The starting design is a 121-residue nanobody with no reliably predicted way of sitting on its target, a DUF2147 domain-containing protein from Microvirga. All structures and outcomes here are computed, not measured.

Target: MKSLPLAAFGLSLLMGVAYAQALDPSGTYLSESGETRVRIAKCGQVYCGTIISTQGDARDVNNPDANLRGRSLVGVQMISNIEPSGNGFTGQLYNYKDGKTYTGKMSFAGKSMQLSGCVLGGLICRSQTWAKLN

Starting binder: QVQLVESGGALVQPGGSLRLSCAASGFTFSLIAMRWYRQAPGKEREWVAGINGVDSSTKYEDSVKGRFTISRDDARNTVYLQMNSLKPEDTAVYYCAKPIDDIFGPPYYYWGQGTQVTVSS

The predicted pose of the binder on its target:
């Protein structure tokens, strides 16, 4: 009886592959301007985005904690608690240019990430498209 | 230093075509999103088209969709705007732009000097 492999083959492809491939945000991402590189990787049960390079020797000068303002931006966790939500991902997005943390929304498509920072519970958002480098 | 130099602007008749070029230097061009903007006399500068780095995906302002095509040549560090079926309302100075990181501030760009496009009979 040869019908068992065919049924398992068809059903497995539809269900398993879509979830595994579409939802791995890991990678190195370059900002729209080319000024900032962020590495997204697992951190515990969620993902985190850490700045791995900036333009020049940039410091965290706008941080609300005065004790942190002298630190290099390299190593700062720009995106924290990245986890699935709806058709994409959410997290907390630290904007080092103004020292504020926003609701982050992320969607991933091929070689790019759409990164949004949102206020008012997600009602007002601004977005950038970051290139996936690897 | 970031430099952007637009060229290709001209006087053309309605229905005509032009190809604008923007030569870029001072950054790693192939990784960076590029934009075209335009400014008509007495009006605010408005976004026209964008092309992303790496995946080269494109977006267009509604009034130019189907008529304008943005493209890039990463080997020559150049972004193009092919403009077809030109109308008098496309008359403007066209600017090439490179973004600066600021998700929540006013949109900041490095700008070129612009190139004049005039559509008139």
């Amino acid at each position: 009886m040869k019908s068992l492999p065919l049924a398992a083959f068809g059903l497995s492809l539809l269900m398993g592959v879509a979830y595994a491939q579409a939802l791995d945000p890991s990678g190195t991402y370059l900002s729209e301007s080319g000024e900032t590189r962020v590495r997204i990787a697992k951190c515990g049960q969620v993902y985190c985005g850490t700045i791995i390079s900036t333009q020049g020797d940039a410091r965290d000068v706008n941080n609300p904690d005065a004790n942190l303002r002298g630190r290099s931006l390299v190593g700062v966790q720009m995106i924290s608690n990245i986890e699935p939500s709806g058709n994409g991902f959410t997290g907390q997005l630290y904007n080092y240019k103004d020292g504020k943390t926003y609701t982050g929304k992320m969607s991933f498509a091929g070689k790019s990430m759409q990164l949004s920072g949102c206020v008012l519970g997600g009602l007002i958002c601004r977005s950038q498209t970051w290139a996936k480098l690897n | 230093q970031v430099q952007l130099v637009e060229s290709g602007g001209a006087l053309v008749q309605p229905g005509g075509s032009l190809r604008l070029s923007c030569a870029a230097s001072g950054f790693t061009f192939s990784l960076i999103a590029m934009r075209w903007y335009r400014q008509a006399p007495g009006k605010e500068r408005e976004w026209v088209a964008g092309i992303n780095g790496v995946d080269s995906s494109t977006k267009y302002e509604d009034s130019v969709k189907g008529r304008f095509t943005i493209s890039r040549d990463d080997a020559r560090n150049t972004v193009y705007l092919q403009m077809n079926s030109l109308k008098p309302e496309d008359t403007a100075v066209y600017y090439c732009a490179k973004p600066i990181d600021d998700i929540f501030g006013p949109p900041y760009y490095y700008w070129g000097q612009g190139t004049q496009v005039t559509v008139s009979s």

Residues are numbered sequentially along each chain, not by an antibody scheme. Each round alters the best binder so far, called the baseline.

## Round 1: A33H+I100N+F104N

The binder's Ala33 in CDR1 and Ile100 and Phe104 in CDR3 have no assignable contacts. Does A33H+I100N+F104N do anything to binding at all?

Yes, it is predicted to weaken it. The placement stays uncertain, so contacts cannot explain why.

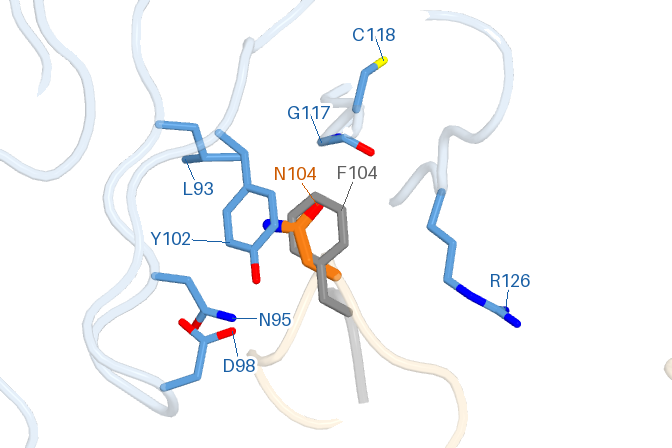
F104N is shown with the old side chain gray, the new one orange, and target residues including Leu93 and Tyr102 blue. Only one of the repeated predictions is pictured each time, with dashes for its possible hydrogen bonds; the text follows the consensus of the predictions, so the two can differ.

## Round 2: D101R

D101R reverses the charge of the binder's Asp101, a CDR3 residue with no established partner. Is it worth making?

Probably not; binding is predicted to fall. There is still no dependable structure to supply a reason.

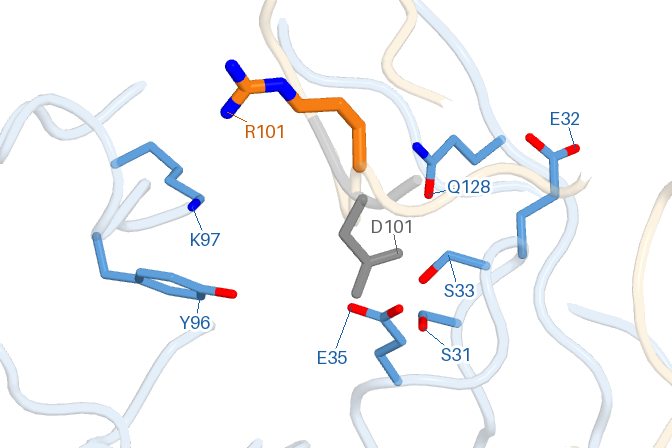
D101R is shown with target Ser31, Ser33, Glu35 and Lys97.

## Round 3: I32V

The contacts of the binder's Ile32, in CDR1, are unknown. Would shortening it with I32V raise or lower binding?

Neither; predicted binding is about the same. The nanobody remains unplaced, and the baseline stands.

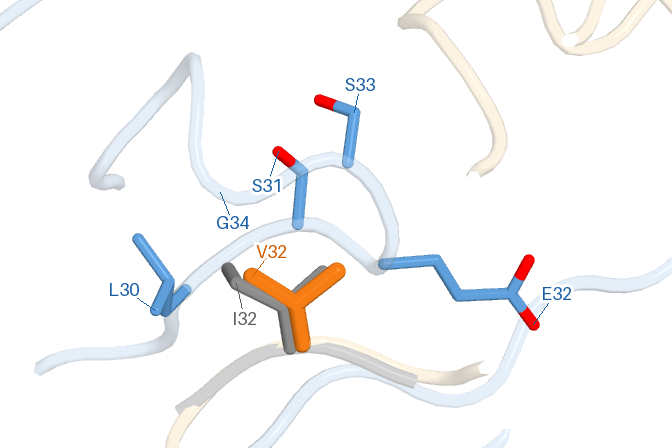
I32V appears with target residues Leu30 through Gly34.

## Round 4: F104T

F104T swaps the binder's Phe104, still without clear partners, for a small polar residue. Does it disrupt association?

No, modelled association is essentially unaffected. No convincing pose emerges, and the change is dropped.

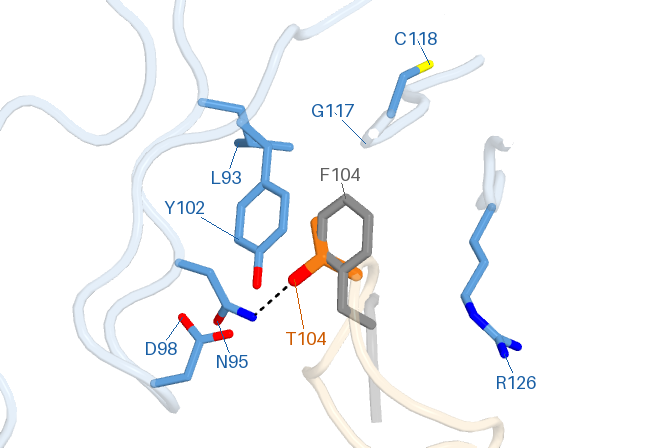
F104T appears with target Leu93, Asn95, Tyr102 and Arg126.

## Round 5: V54Y

The binder's Val54, in CDR2, has no defined contacts either. Does V54Y have any effect on binding?

Yes, it is predicted to strengthen it, and V54Y joins the baseline. The nanobody now has a credible pose, with its Tyr54 against target Leu133. The larger aromatic side chain plausibly reaches a hydrophobic patch that valine covers poorly.

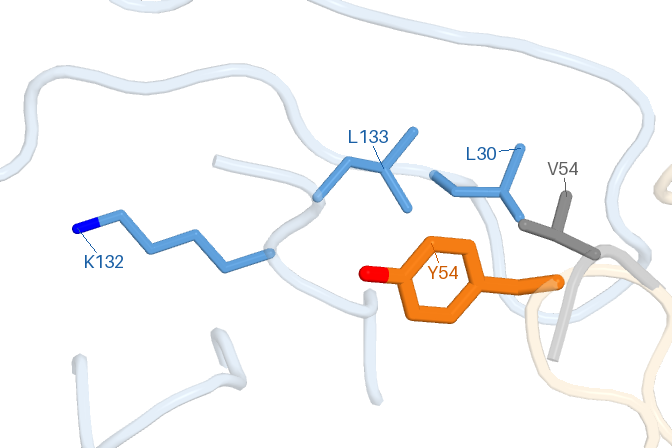
V54Y is shown with target Leu30, Lys132 and Leu133, the old binder laid onto the new pose.

## Round 6: I100T+D101H

The binder's Ile100 grazes target Ser33, Glu35 and Lys97. Its Asp101 hydrogen-bonds to target Ser31, Ser33 and Thr36, and through its backbone to the similarly charged Glu35. Is I100T+D101H worth trying?

Probably not; predicted binding falls sharply, and the baseline stays. The pose becomes uncertain. Histidine likely cannot reproduce the carboxylate's hydrogen bonds, though I100T may share the blame.

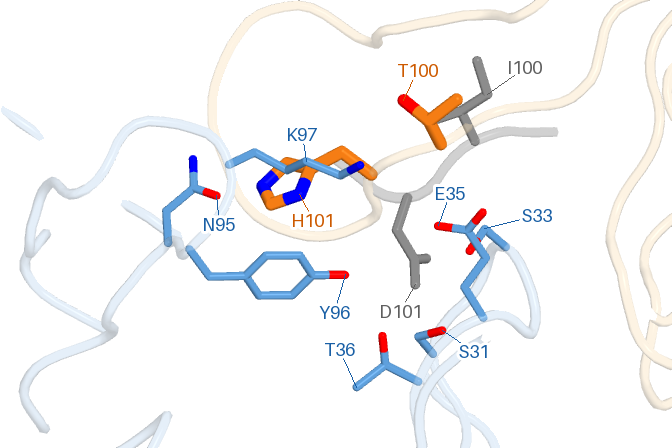
I100T+D101H is drawn with target Ser31, Ser33, Glu35 and Thr36.

## Round 7: D101E+F104E

The binder's Asp101 holds that same polar site, while its Phe104 rests on target Tyr102, Gly117, Cys118 and Val119. Would D101E+F104E be expected to raise or lower binding?

Raise it, most likely by a lot, and both changes carry forward. Binder Glu101 keeps the bonds to target Ser31, Ser33 and Thr36 and lies against Glu35 and Lys97. Binder Glu104 meets target Leu93, Tyr102 and Gly117, hydrogen-bonds to Asn95, pairs backbones with Ser127 and forms a salt bridge with Arg126, although acidic Asp98 is close.

Elsewhere, binder Tyr54 reaches target Ala131, binder Asp102 bridges to target Arg126, and binder Ile103 trades target Leu93 for Thr36. Binder Lys98 loses its salt bridge to target Glu35. Longer reach at 101 and charge pairing at 104 could each help, but their effects are not separated.

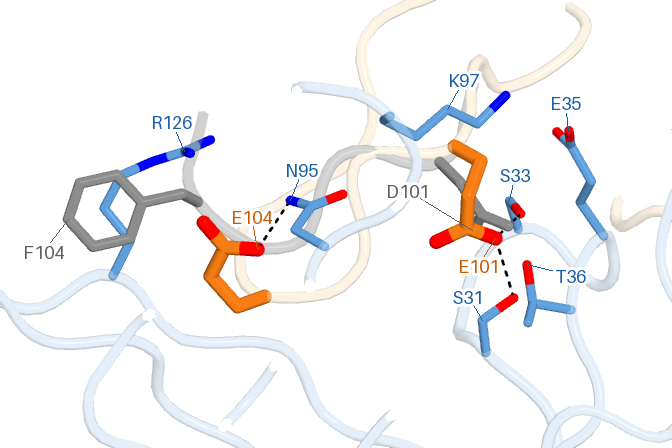
D101E+F104E appears with target Ser31, Thr36, Asn95 and Arg126, the old binder laid onto the new pose.

## Round 8: D102T+E104F+P106E

In CDR3, the binder's Asp102 and Glu104 both form salt bridges with target Arg126, and its Pro106 brushes target Arg126 and Ser127. Does D102T+E104F+P106E disrupt association?

No, predicted association is much stronger, making this the baseline. Binder Thr102 hydrogen-bonds to target Gln128 and, through its backbone, Asn95. The restored Phe104 nestles against target Leu93, Asn95, Tyr102, Gly117 and Arg126, while binder Glu106 only skims target Ser127.

Binder Lys98 regains its salt bridge, and binder Glu101 and Gly105 bond to the backbones of target Thr36 and Ser127, respectively. Binder Ile103 loses a backbone bond to target Gln128, and binder Pro107 leaves target Glu32. A ring may suit the partly hydrophobic site better than a charge, but no single change can take the credit.

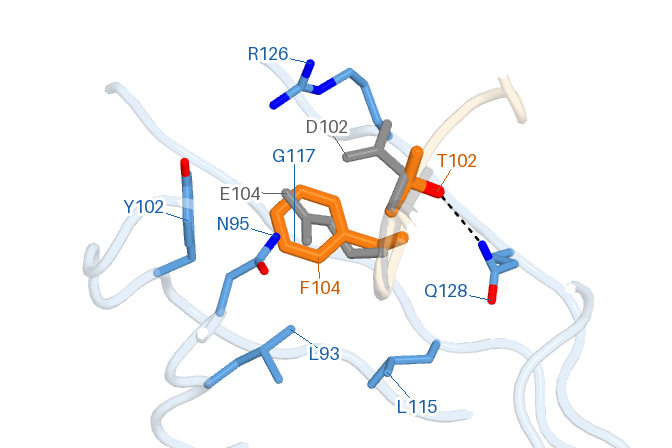
D102T+E104F is shown with target Leu93, Asn95, Tyr102, Arg126 and Gln128.

## Round 9: I32N+E101H+I103Q

Binder Ile32 lies on target Gly34 and Glu35, and binder Glu101 holds the serine and threonine cluster. Binder Ile103 sits among target Thr36, Met78, Asn95, Tyr96 and Trp130. Does I32N+E101H+I103Q affect binding at all?

Yes, it greatly weakens predicted binding and is discarded. No trustworthy pose remains. Losing the carboxylate and making both isoleucines polar are all plausible causes.

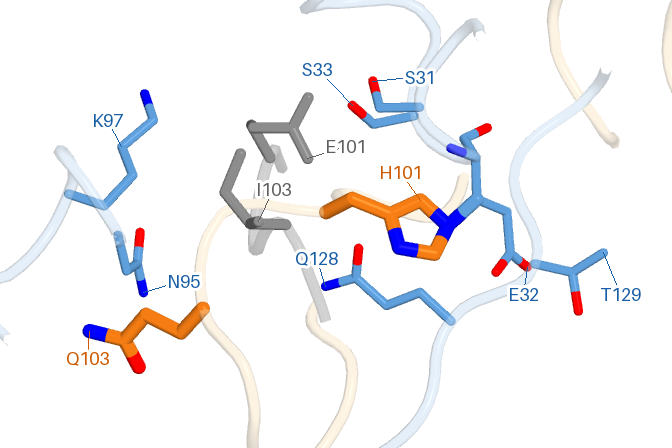
E101H+I103Q appears with target Ser31, Ser33, Asn95 and Gln128.

## Round 10: Y54M+E101W

Binder Tyr54 covers target Leu30, Ala131 and Leu133, while binder Glu101 bonds to the target's hydroxyl cluster. Is Y54M+E101W worthwhile?

Probably not; binding is expected to drop steeply, so the baseline holds. The nanobody can no longer be placed reliably. Bulky tryptophan seems a poor substitute for a hydrogen-bond acceptor, and removing the ring at 54 may add to the loss.

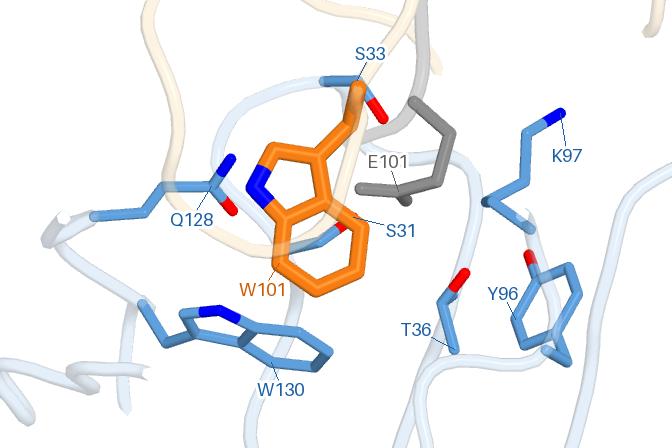
E101W is drawn with target Ser31, Ser33, Thr36 and Trp130, the variant laid onto the earlier pose.

## Round 11: I103D+G105I

Binder Ile103 occupies the pocket by target Met78 and Trp130, and binder Gly105 pairs backbones with target Ser127. Would I103D+G105I raise or lower binding relative to the baseline?

Lower it greatly, the prediction says, and neither change is kept. The pose is again unresolved. Burying a charge among hydrophobic residues is probably costly, and a branched side chain at 105 may hinder backbone pairing.

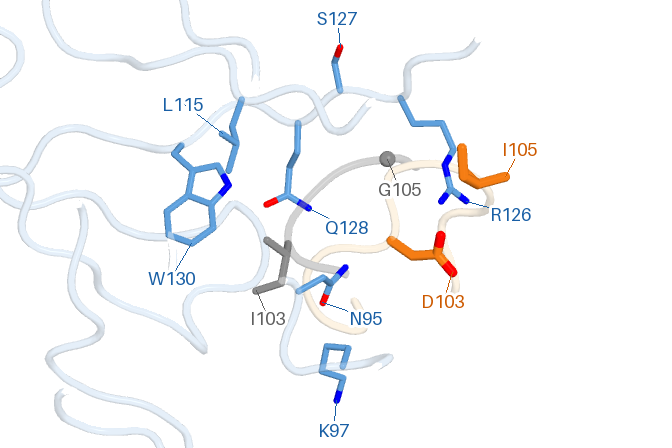
I103D+G105I appears with target Asn95, Ser127 and Trp130, the variant laid onto the earlier pose.

## Round 12: F27H+E101R+G105W

Binder Phe27, in CDR1, just reaches target Gln55, while binder Glu101 and Gly105 bond to the target's hydroxyl cluster and Ser127, respectively. Does F27H+E101R+G105W disrupt association?

Yes, modelled association is severely disrupted, and the baseline remains. With no clear pose, one can only suspect that arginine mismatches a site suited to an acceptor, or that tryptophan crowds the backbone pairing.

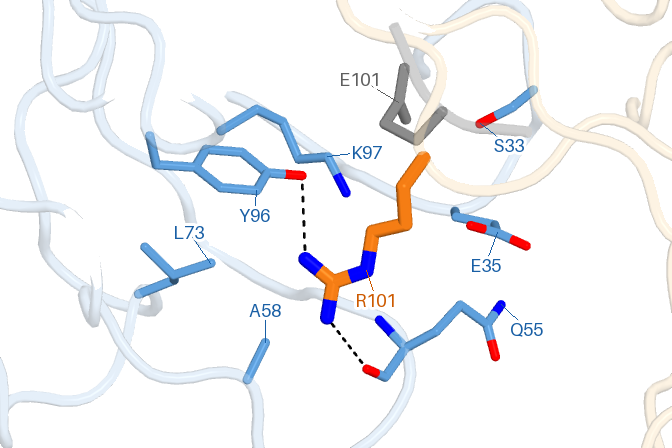
E101R is shown with target Ser33, Glu35, Tyr96 and Lys97.

## Round 13: T28Q+Y54F+E101D

Binder Thr28, in CDR1, makes a backbone hydrogen bond to target Gln55. Binder Tyr54 covers the target's leucine patch, and binder Glu101 reaches both the hydroxyl cluster and target Thr36's backbone. Does T28Q+Y54F+E101D do anything to binding?

Yes, predicted binding is far weaker, so the changes are dropped. Binder Gln28 only grazes target Gln55, and binder Phe54 keeps target Ala131 and Leu133 but loses Leu30. Binder Asp101 retains the hydroxyl bonds and adds backbone bonds to target Glu35 and Lys97, yet misses Thr36's backbone. These modest losses may add up.

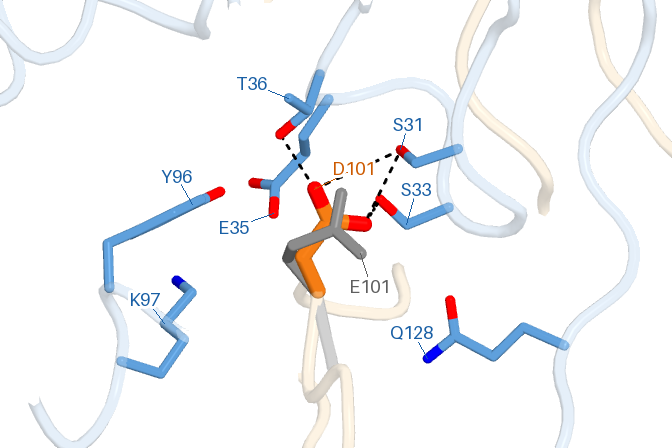
E101D is drawn with target Ser31, Ser33, Glu35, Thr36 and Lys97.

## Round 14: I103F

Binder Ile103 fits beside target Met78, Tyr96 and Trp130, with a backbone bond to the last. Is enlarging it with I103F worth it?

Probably not; a large fall in binding is predicted, and isoleucine stays. The pose shifts, with binder Phe103 now against target Leu93, Leu115, Ser116, Gly117 and Gln128, and its backbone bonded to Arg126. Binder Phe104 gains target Val119 and Ile124, but binder Leu31, Glu101 and Thr102 lose their respective links to target Arg37, Thr36's backbone and Asn95. The ring apparently does not fit the original pocket and displaces the loop.

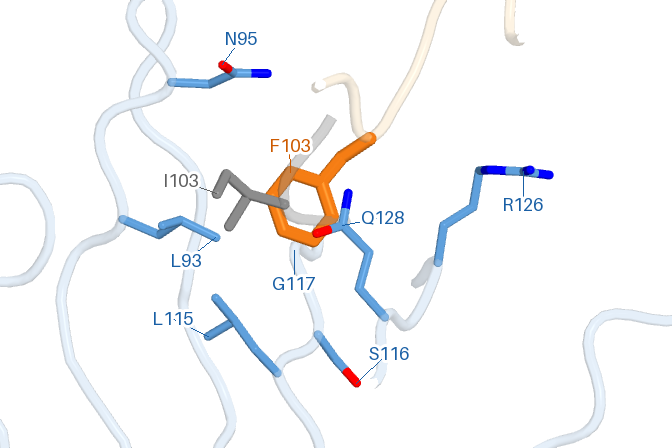
I103F appears with target Leu93, Leu115 and Gln128, the old binder laid onto the new pose.

## Round 15: L31K+I32H+A33L

In CDR1, binder Leu31 leans on target Arg37, binder Ile32 on target Gly34 and Glu35, and binder Ala33 pairs backbones with target Ser33. Would L31K+I32H+A33L be expected to raise or lower binding?

Lower it, most likely by a wide margin, so it is set aside. Binder His32 touches target Glu35 and hydrogen-bonds to Gln55, and binder Pro107 regains target Glu32. However, binder Lys31 and Leu33 make only glancing contact. The lost backbone pairing, or repulsion between lysine and target Arg37, may outweigh the gains.

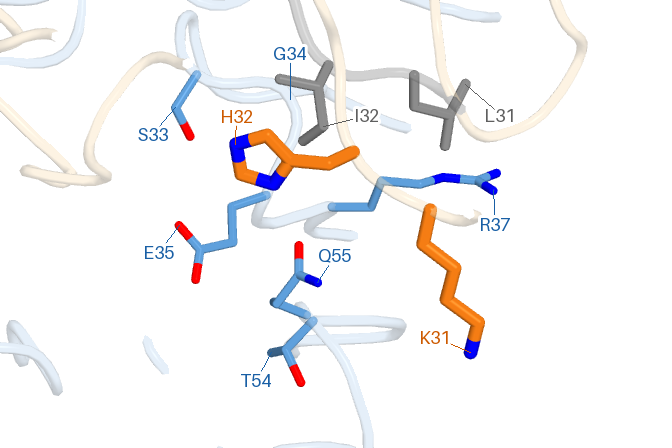
L31K+I32H is shown with target Gly34, Glu35, Arg37 and Gln55.

## What this target wants

The best design comes from round 8. It carries V54Y+D101E+D102T+P106E, has a confidently modelled interface, and is predicted to bind far better than the start.

Final binder: QVQLVESGGALVQPGGSLRLSCAASGFTFSLIAMRWYRQAPGKEREWVAGINGYDSSTKYEDSVKGRFTISRDDARNTVYLQMNSLKPEDTAVYYCAKPIETIFGEPYYYWGQGTQVTVSS

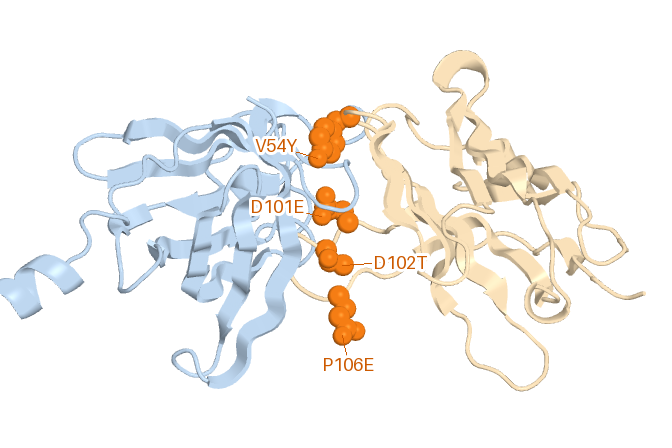
The final complex has the target pale blue and the binder pale orange, with side chains that differ from the start as orange spheres.

The predictions favor an interface centered on the binder's CDR3: glutamate at 101 for target Ser31, Ser33 and Thr36, threonine at 102 for target Gln128, isoleucine at 103 for the pocket at target Met78 and Trp130, phenylalanine at 104 against target Leu93 and Tyr102, and glycine at 105 beside target Ser127.

Around this core, they favor binder Tyr54 on the target's leucine patch and nonpolar Leu31, Ile32 and Ala33 in CDR1. Binder Arg35 and Lys98 supply salt bridges to target Glu32 and Glu35, respectively.

They argue against basic or aromatic residues at binder position 101, polar or aromatic ones at 103, and bulk at 105. Much of that evidence comes from combined changes, with only D101R and I103F tested alone.